# Substitutions in a minibinder against a DUF427 protein

The target is a DUF427 domain-containing protein from Mesorhizobium.

Target sequence: MQASGAISTHHAGQLAIEPFAGTVTVRFSDAIVAATERAKVLQEEGHEPVFYIPFEDIYFDLFEKTNTTSRSPLKGTASYWRVHAVGSSADDVMWAYETPETAARPIARHGAFDPEKARIDAEPAEDRRHTPHVPE

Starting binder sequence: MSNEEFYRMMVEESREAVAEVRRLIREGDKEGMERFRKEIDRLGRYRIKAYRRYKEGDLPEEEYRRIKAEFAEAHDLFLAGKELLEAQ

The predicted pose of the binder on its target:
């Protein structure tokens, strides 16, 4: 018998993706560019937690997909977007794994934001404490 | 809320926001302008919902374009008014 004592439920073992109970709002300059009650939090060993926001809650009208990509062995190839708002713009503000690897499938059709270029505010629902830190 | 009710609400409240920002500028009410950011943010969140309704085929393109224009006017005036009052 394999995996005898403890019932193991982890998949890739290096990613944990959970729904966030609360509201996440993303601002670029003074404009709200995304807002959701259905974010997910991705935990990857050795990395800060990252909010992923469903595409339908992102104001794509302000975004332009660029040719920038990056590769993560656990998550797949990320595509990047620039944003234009309030007379300002910034490259590589948002990324998404459009064809994620198996372990990252729960963040398919979700976008994440660079906290150095956009402000991410998370407000937990009711007072439950399971909110990851979101660096500025 | 129906799409027609949503459309009317967005247009009406965006125009009311323009009127309020103009009043705050006229009165030099810097603290009132700072507090009004919450209302602008609320409208901004609803603008995202308007985009979603439009993409899902629930909101006609003409109405979506009108919502964008009305919100943009309120938002741009708010930012200009905030800058103006900070300079005083």
């Amino acid at each position: 018998m394999q995996a005898s004592g403890a019932i193991s439920t982890h998949h890739a073992g290096q990613l944990a993706i959970e729904p966030f109970a609360g509201t996440v709002t993303v601002r670029f300059s003074d404009a709200i560019v995304a807002a959701t009650e259905r974010a997910k939090v991705l935990q990857e060993e050795g990395h800060e937690p990252v909010f992923y926001i469903p595409f339908e809650d992102i104001y794509f009208d302000l975004f332009e997909k660029t040719n920038t990509t990056s590769r993560s062995p656990l998550k797949g190839t990320a595509s990047y977007w620039r944003v234009h708002a309030v007379g300002s713009s910034a490259d590589d503000v948002m990324w998404a794994y459009e064809t994620p690897e198996t372990a990252a499938r729960p963040i398919a059709r979700h976008g994440a934001f660079d906290p150095e270029k956009a402000r991410i505010d998370a407000e937990p629902a009711e007072d439950r404490r399971h909110t990851p830190h979101v660096p500025e | 809320m129906s799409n027609e009710e949503f459309y009317r609400m967005m247009v009406e409240e965006s125009r009311e926001a323009v009127a309020e920002v103009r009043r705050l500028i006229r009165e030099g009410d810097k603290e009132g302008m700072e507090r009004f950011r919450k209302e602008i943010d609320r409208l901004g969140r609803y603008r995202i919902k308007a985009y979603r309704r439009y993409k899902e085929g629930d909101l006609p393109e003409e109405e979506y374009r009108r919502i964008k224009a009305e919100f943009a006017e309120a938002h741009d005036l708010f930012l200009a008014g905030k800058e103006l009052l900070e300079a005083q």

All structures and outcomes here are computed predictions, not laboratory measurements.

## Trial 1

Problem: Predict the outcome of D41E, in binder helix 2, on complex formation with the target.

Solution: Complex formation is predicted to be strongly disfavoured. D41 forms a salt bridge with target R27 and rests against target I32, whereas the variant has no reliable pose. Glutamate keeps the charge, so its extra length probably fits poorly.

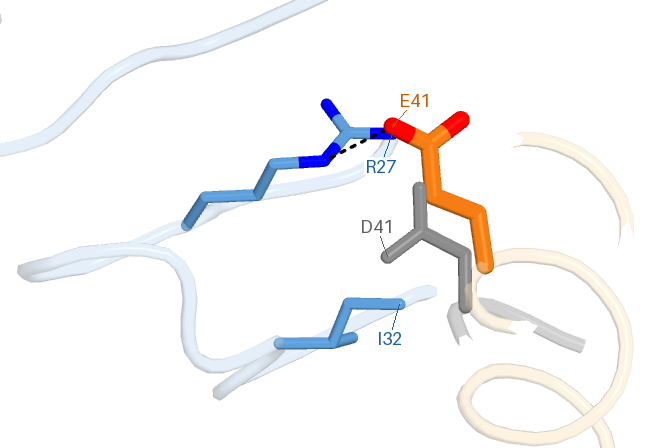
D41E beside target R27 and I32, with the old side chain gray, the new one orange and target residues blue. Only one of the repeated predictions is pictured each time, with dashes for its possible hydrogen bonds; the text goes by what most predictions agree on, which may be fewer bonds.

## Trial 2

Problem: Tell me whether the E34R variant, altered in helix 2, gains or loses affinity for the target.

Solution: It gains predicted affinity and becomes the running best. Neither side chain touches the target consistently, but binder Y64 gains a hydrogen bond to target Y59. The benefit of reversing this charge may be indirect.

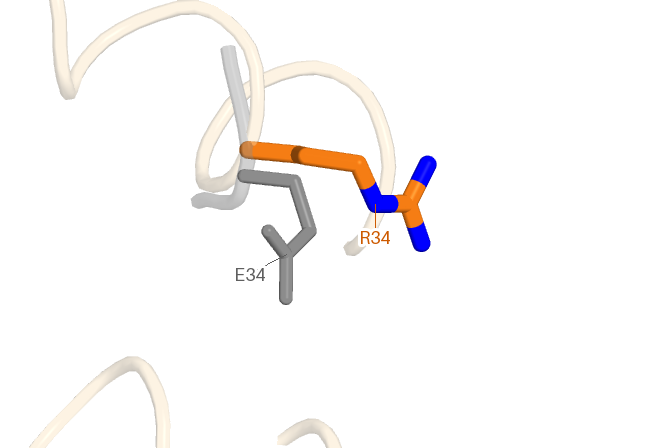
E34R, with no target residue close enough to draw.

## Trial 3

Problem: Describe how the R47V variant, altered in helix 2, binds compared with the running best.

Solution: It is predicted to bind far more weakly. R47 hydrogen-bonds to the backbone of target I32 and lies against target Y59. Valine is short and has no side-chain donor, which may explain why the variant cannot be placed confidently.

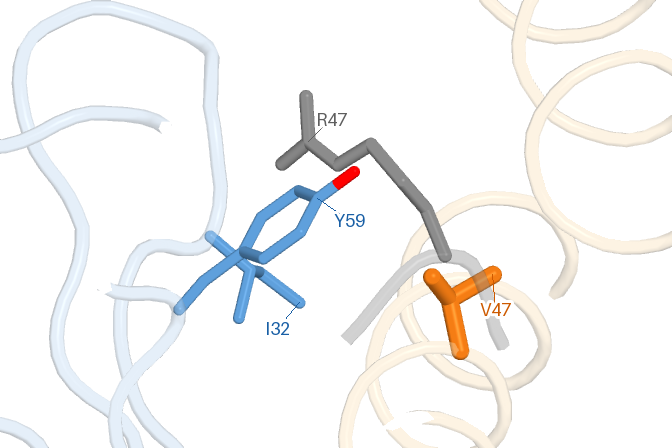
R47V with target I32 and Y59.

## Trial 4

Problem: Estimate whether M33I, in helix 2, improves, impairs or maintains binding.

Solution: It is predicted to improve binding, and joins E34R in the running best. Neither residue makes a steady target contact, and binder R47 loses its hydrogen bond to the target I32 backbone. The contacts do not explain the gain.

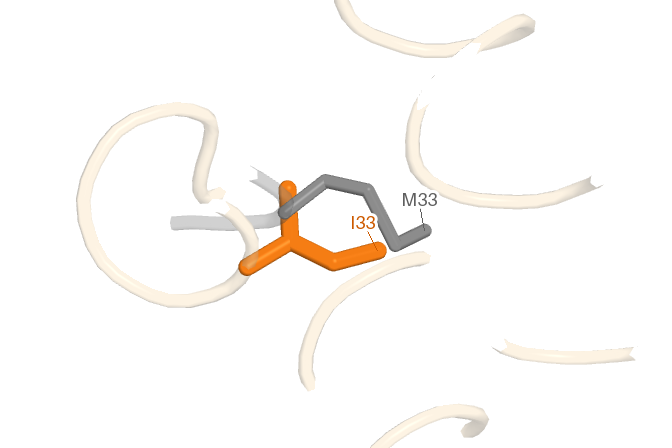
M33I, with no target residue near enough to show.

## Trial 5

Problem: Would A19E, in helix 1, make the binder better?

Solution: Probably not; the prediction is worse. Neither residue engages the target steadily, so contacts offer no explanation. Replacing a small, helix-favouring alanine with a larger, charged residue might disturb the binder's own fold.

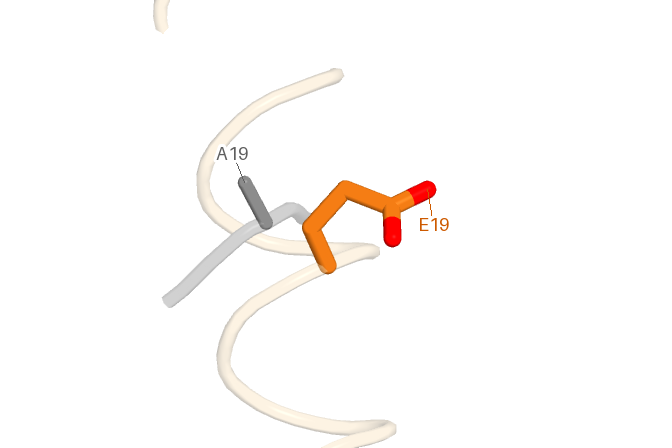
A19E, with no target residue within drawing range.

## Trial 6

Problem: What does I48L, in helix 2, do to the binder's affinity for the target?

Solution: It lowers predicted affinity sharply. I48 sits against target A34, D57 and Y59; leucine keeps these and adds target A35. Binder R45 gains contacts with target T25 and I32 but approaches the like-charged target R27, while binder H75 loses its hydrogen bond to the target D30 backbone. Leucine's different branching may shift the interface unfavourably.

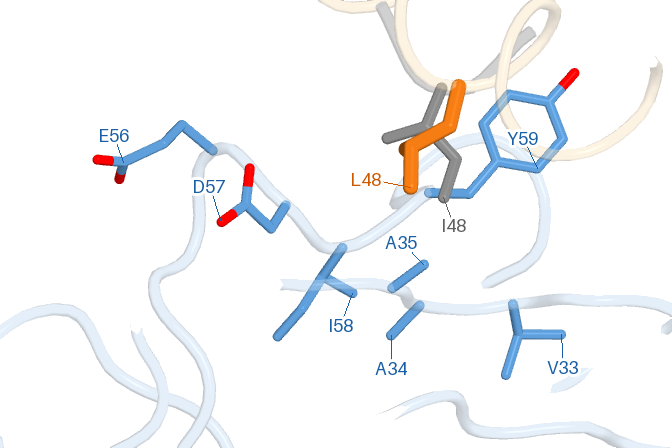
I48L among target residues including A34, A35, D57 and Y59.

## Trial 7

Problem: Predict the outcome of N3S, in helix 1, on complex formation.

Solution: Complex formation is predicted to be favoured, and N3S is carried forward with M33I+E34R. Position 3 has no lasting target contact before or after, but binder R47 regains its hydrogen bond to the target I32 backbone. The effect is presumably indirect.

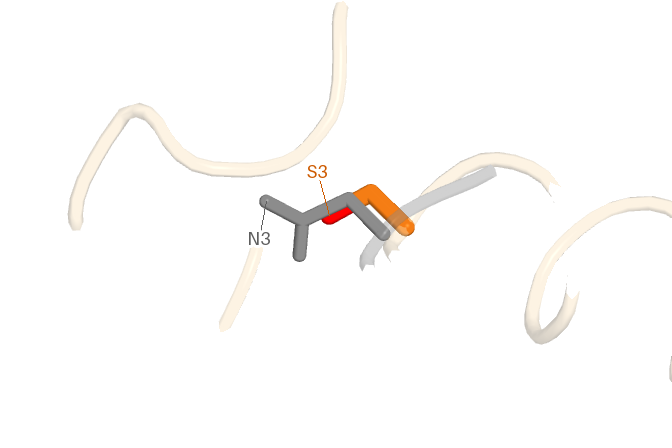
N3S, with no target residue close enough to draw.

## Trial 8

Problem: Tell me whether the Y64V variant, altered in helix 3, gains or loses affinity.

Solution: It is predicted to lose much of its affinity. Y64 hydrogen-bonds to target Y59 and D61 and leans on the latter, while the variant finds no dependable pose. Valine lacks both the ring's reach and its hydroxyl, a likely cause.

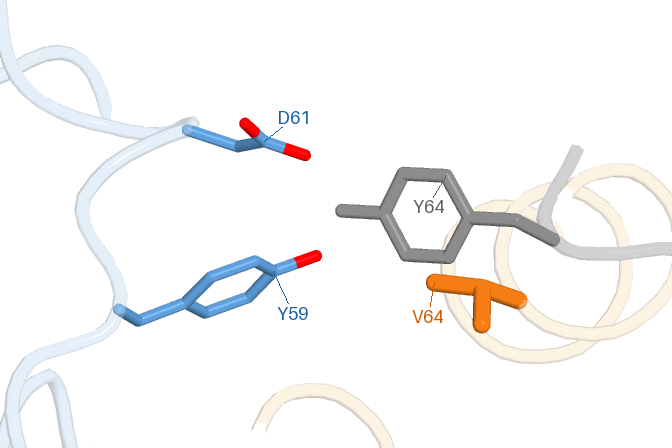
Y64V with target Y59 and D61.

## Trial 9

Problem: Describe how R47V, now added to N3S+M33I+E34R, affects binding compared with the running best.

Solution: Predicted binding is again far weaker. This time valine keeps contact with target Y59, but the hydrogen bond to target I32 disappears and binder Y64 stops packing against target D61. Since trial 4 loses that same bond and still improves, arginine's length or charge probably matters too.

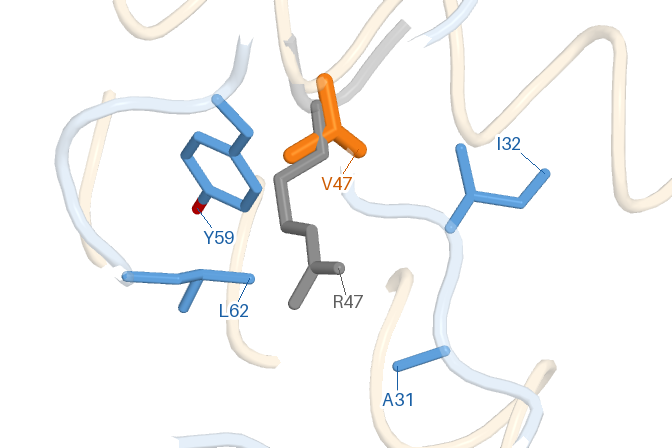
R47V with target A31, I32, Y59 and L62.

## Trial 10

Problem: Estimate whether R52P, in helix 2, improves, impairs or maintains binding.

Solution: It is expected to impair binding severely. R52 lies against target E56, near the like-charged target R38, whereas proline holds no steady contact. Binder K49 now pairs with target D57, though it too nears target R38. Proline lacks a backbone amide hydrogen, so it may also distort the helix.

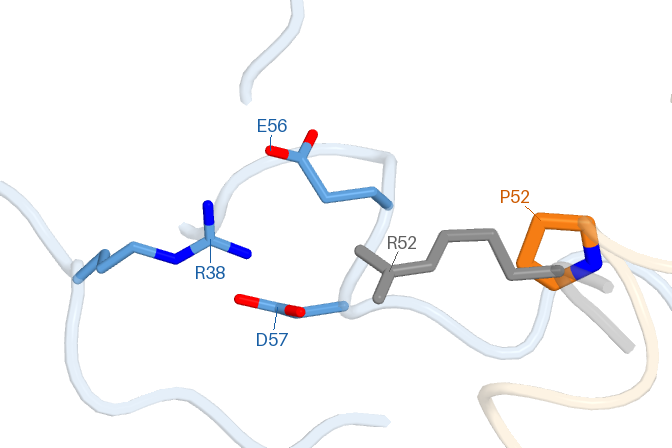
R52P with target R38, E56 and D57.

## Trial 11

Problem: Would K68D, in helix 3, make the binder better?

Solution: Probably not; the prediction is far worse. K68 forms a salt bridge with D61 in a target helix, and the variant has no trustworthy pose. Aspartate likely turns that attraction into repulsion.

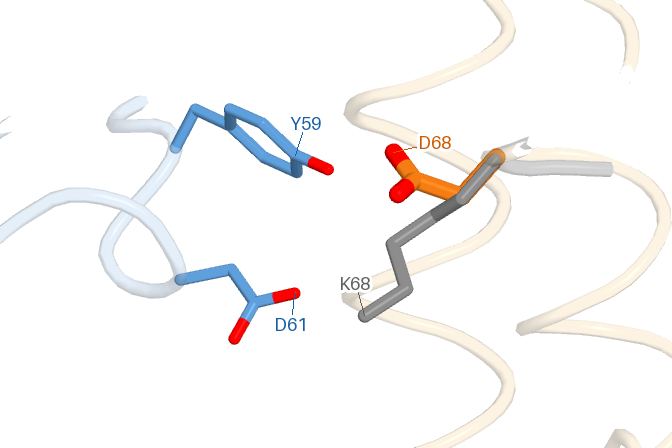
K68D laid onto the earlier design's pose, with target Y59 and D61.

## Trial 12

Problem: What does I48V, in helix 2, do to the binder's affinity?

Solution: It lowers predicted affinity, though less than leucine does. Valine still meets target D57 and Y59 but no longer reaches target A34. Binder R52 gains a salt bridge with target D57, and binder R37 no longer sits near the like-charged target R27, yet these do not compensate. Valine shares isoleucine's branching but seems a carbon too short.

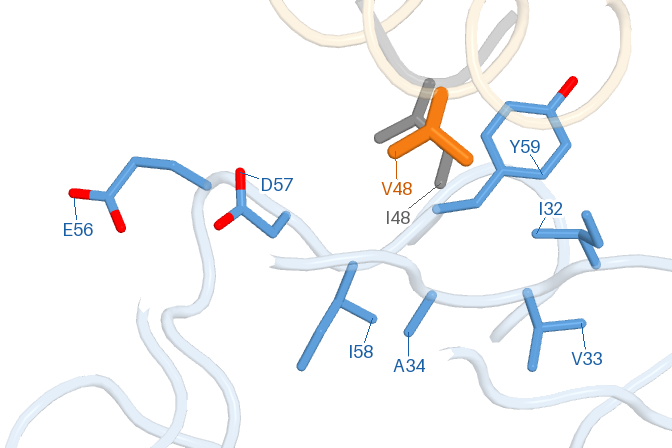
I48V among target residues including A34, D57 and Y59.

## Trial 13

Problem: Predict the outcome of R47D, in helix 2, on complex formation.

Solution: Complex formation is predicted to be heavily disfavoured. Arginine's contacts with target I32 and Y59 give way to an uncertain pose. Like valine, aspartate is short and lacks a side-chain donor, supporting the inference that this site needs arginine's reach and chemistry.

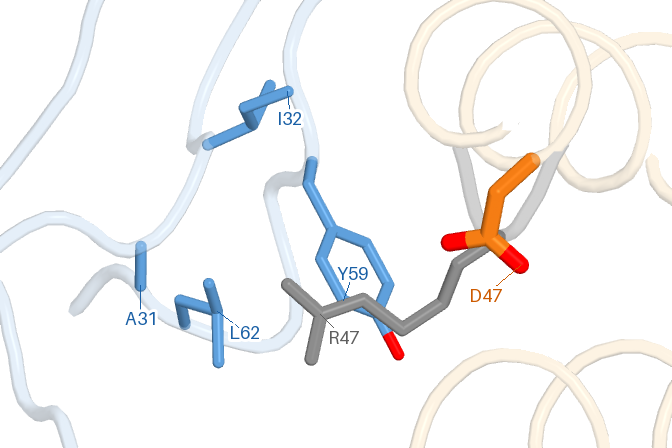
R47D with target A31, I32, Y59 and L62.

## Trial 14

Problem: Tell me whether the H75Q variant, altered in helix 3, gains or loses affinity.

Solution: It loses predicted affinity. H75 hydrogen-bonds to the backbone of target D30 and rests on target A31, while glutamine only grazes them. Glutamine can also form hydrogen bonds, so the rigid ring's shape is probably what suits this spot.

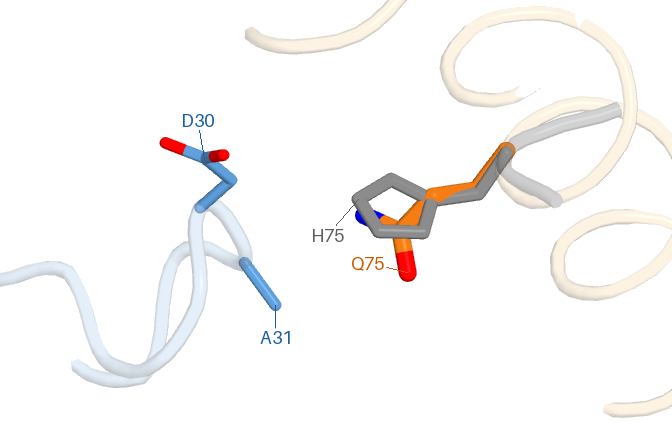
H75Q with target D30 and A31.

## Trial 15

Problem: Describe how the I48Q variant, altered in helix 2, binds compared with the running best.

Solution: It is predicted to bind much more weakly. Isoleucine fits against target A34, D57 and Y59, but polar glutamine yields no convincing pose. Taken with leucine and valine, this suggests that hydrophobicity, branching and length all matter here.

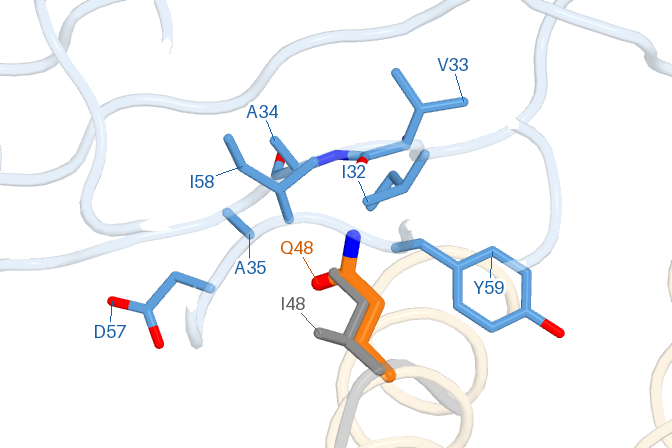
I48Q laid onto the earlier design's pose, with target residues including A34, D57 and Y59.

## Trial 16

Problem: Estimate whether R45L, in helix 2, improves, impairs or maintains binding.

Solution: It is expected to impair binding greatly. Leucine keeps arginine's contact with target A35 and adds target I32, while binder H75 stops packing against target A31. These small changes hardly explain so large a loss; removing a positive charge that faces an acid-rich surface may contribute.

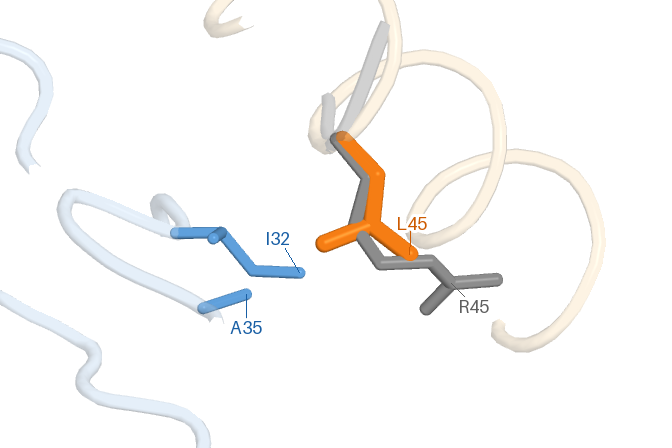
R45L with target I32 and A35.

## Trial 17

Problem: Would K68W, in helix 3, make the binder better?

Solution: Probably not; the prediction is much worse. Lysine's salt bridge to target D61 is lost, and the variant cannot be positioned reliably. Both a small acid and a bulky aromatic fare badly here, suggesting that positive charge is the key.

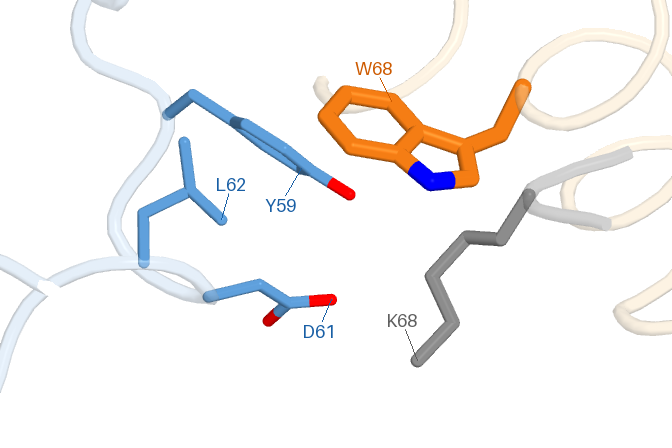
K68W with target Y59, D61 and L62.

## What the target wants

The overall best design is N3S+M33I+E34R, predicted to be far better than the start, with a confidently modelled interface.

Final binder sequence: MSSEEFYRMMVEESREAVAEVRRLIREGDKEGIRRFRKEIDRLGRYRIKAYRRYKEGDLPEEEYRRIKAEFAEAHDLFLAGKELLEAQ

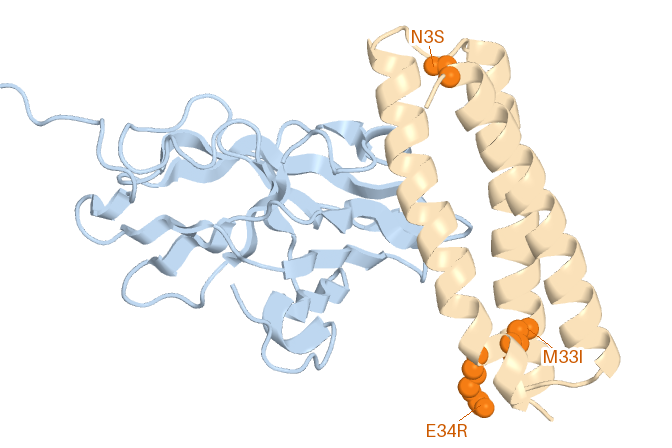
The final complex, with the target pale blue, the binder pale orange and side chains that differ from the start as orange spheres.

The predictions favour keeping the contact face of binder helices 2 and 3. On helix 2, that means a short acid at 41 for target R27, arginine at 45 by target A35, arginine at 47 for target I32 and Y59, and isoleucine at 48 against target A34, D57 and Y59. Arginine at 52, beside target E56, is preferred to proline.

On helix 3, they favour tyrosine at 64 to hydrogen-bond with target Y59 and D61, positively charged lysine at 68 for target D61, and histidine's ring at 75 by target D30 and A31. Binder R37, Y51 and L79 also touch the target but are untested.

The predictions argue against shortening residues 47 or 64, removing the positive charge at 45 or 68, and placing glutamate at 19. Even conservative substitutions at the interface, such as D41E and I48L, are costly. The predicted gains all come from positions without steady target contacts: serine at 3, isoleucine at 33 and arginine at 34.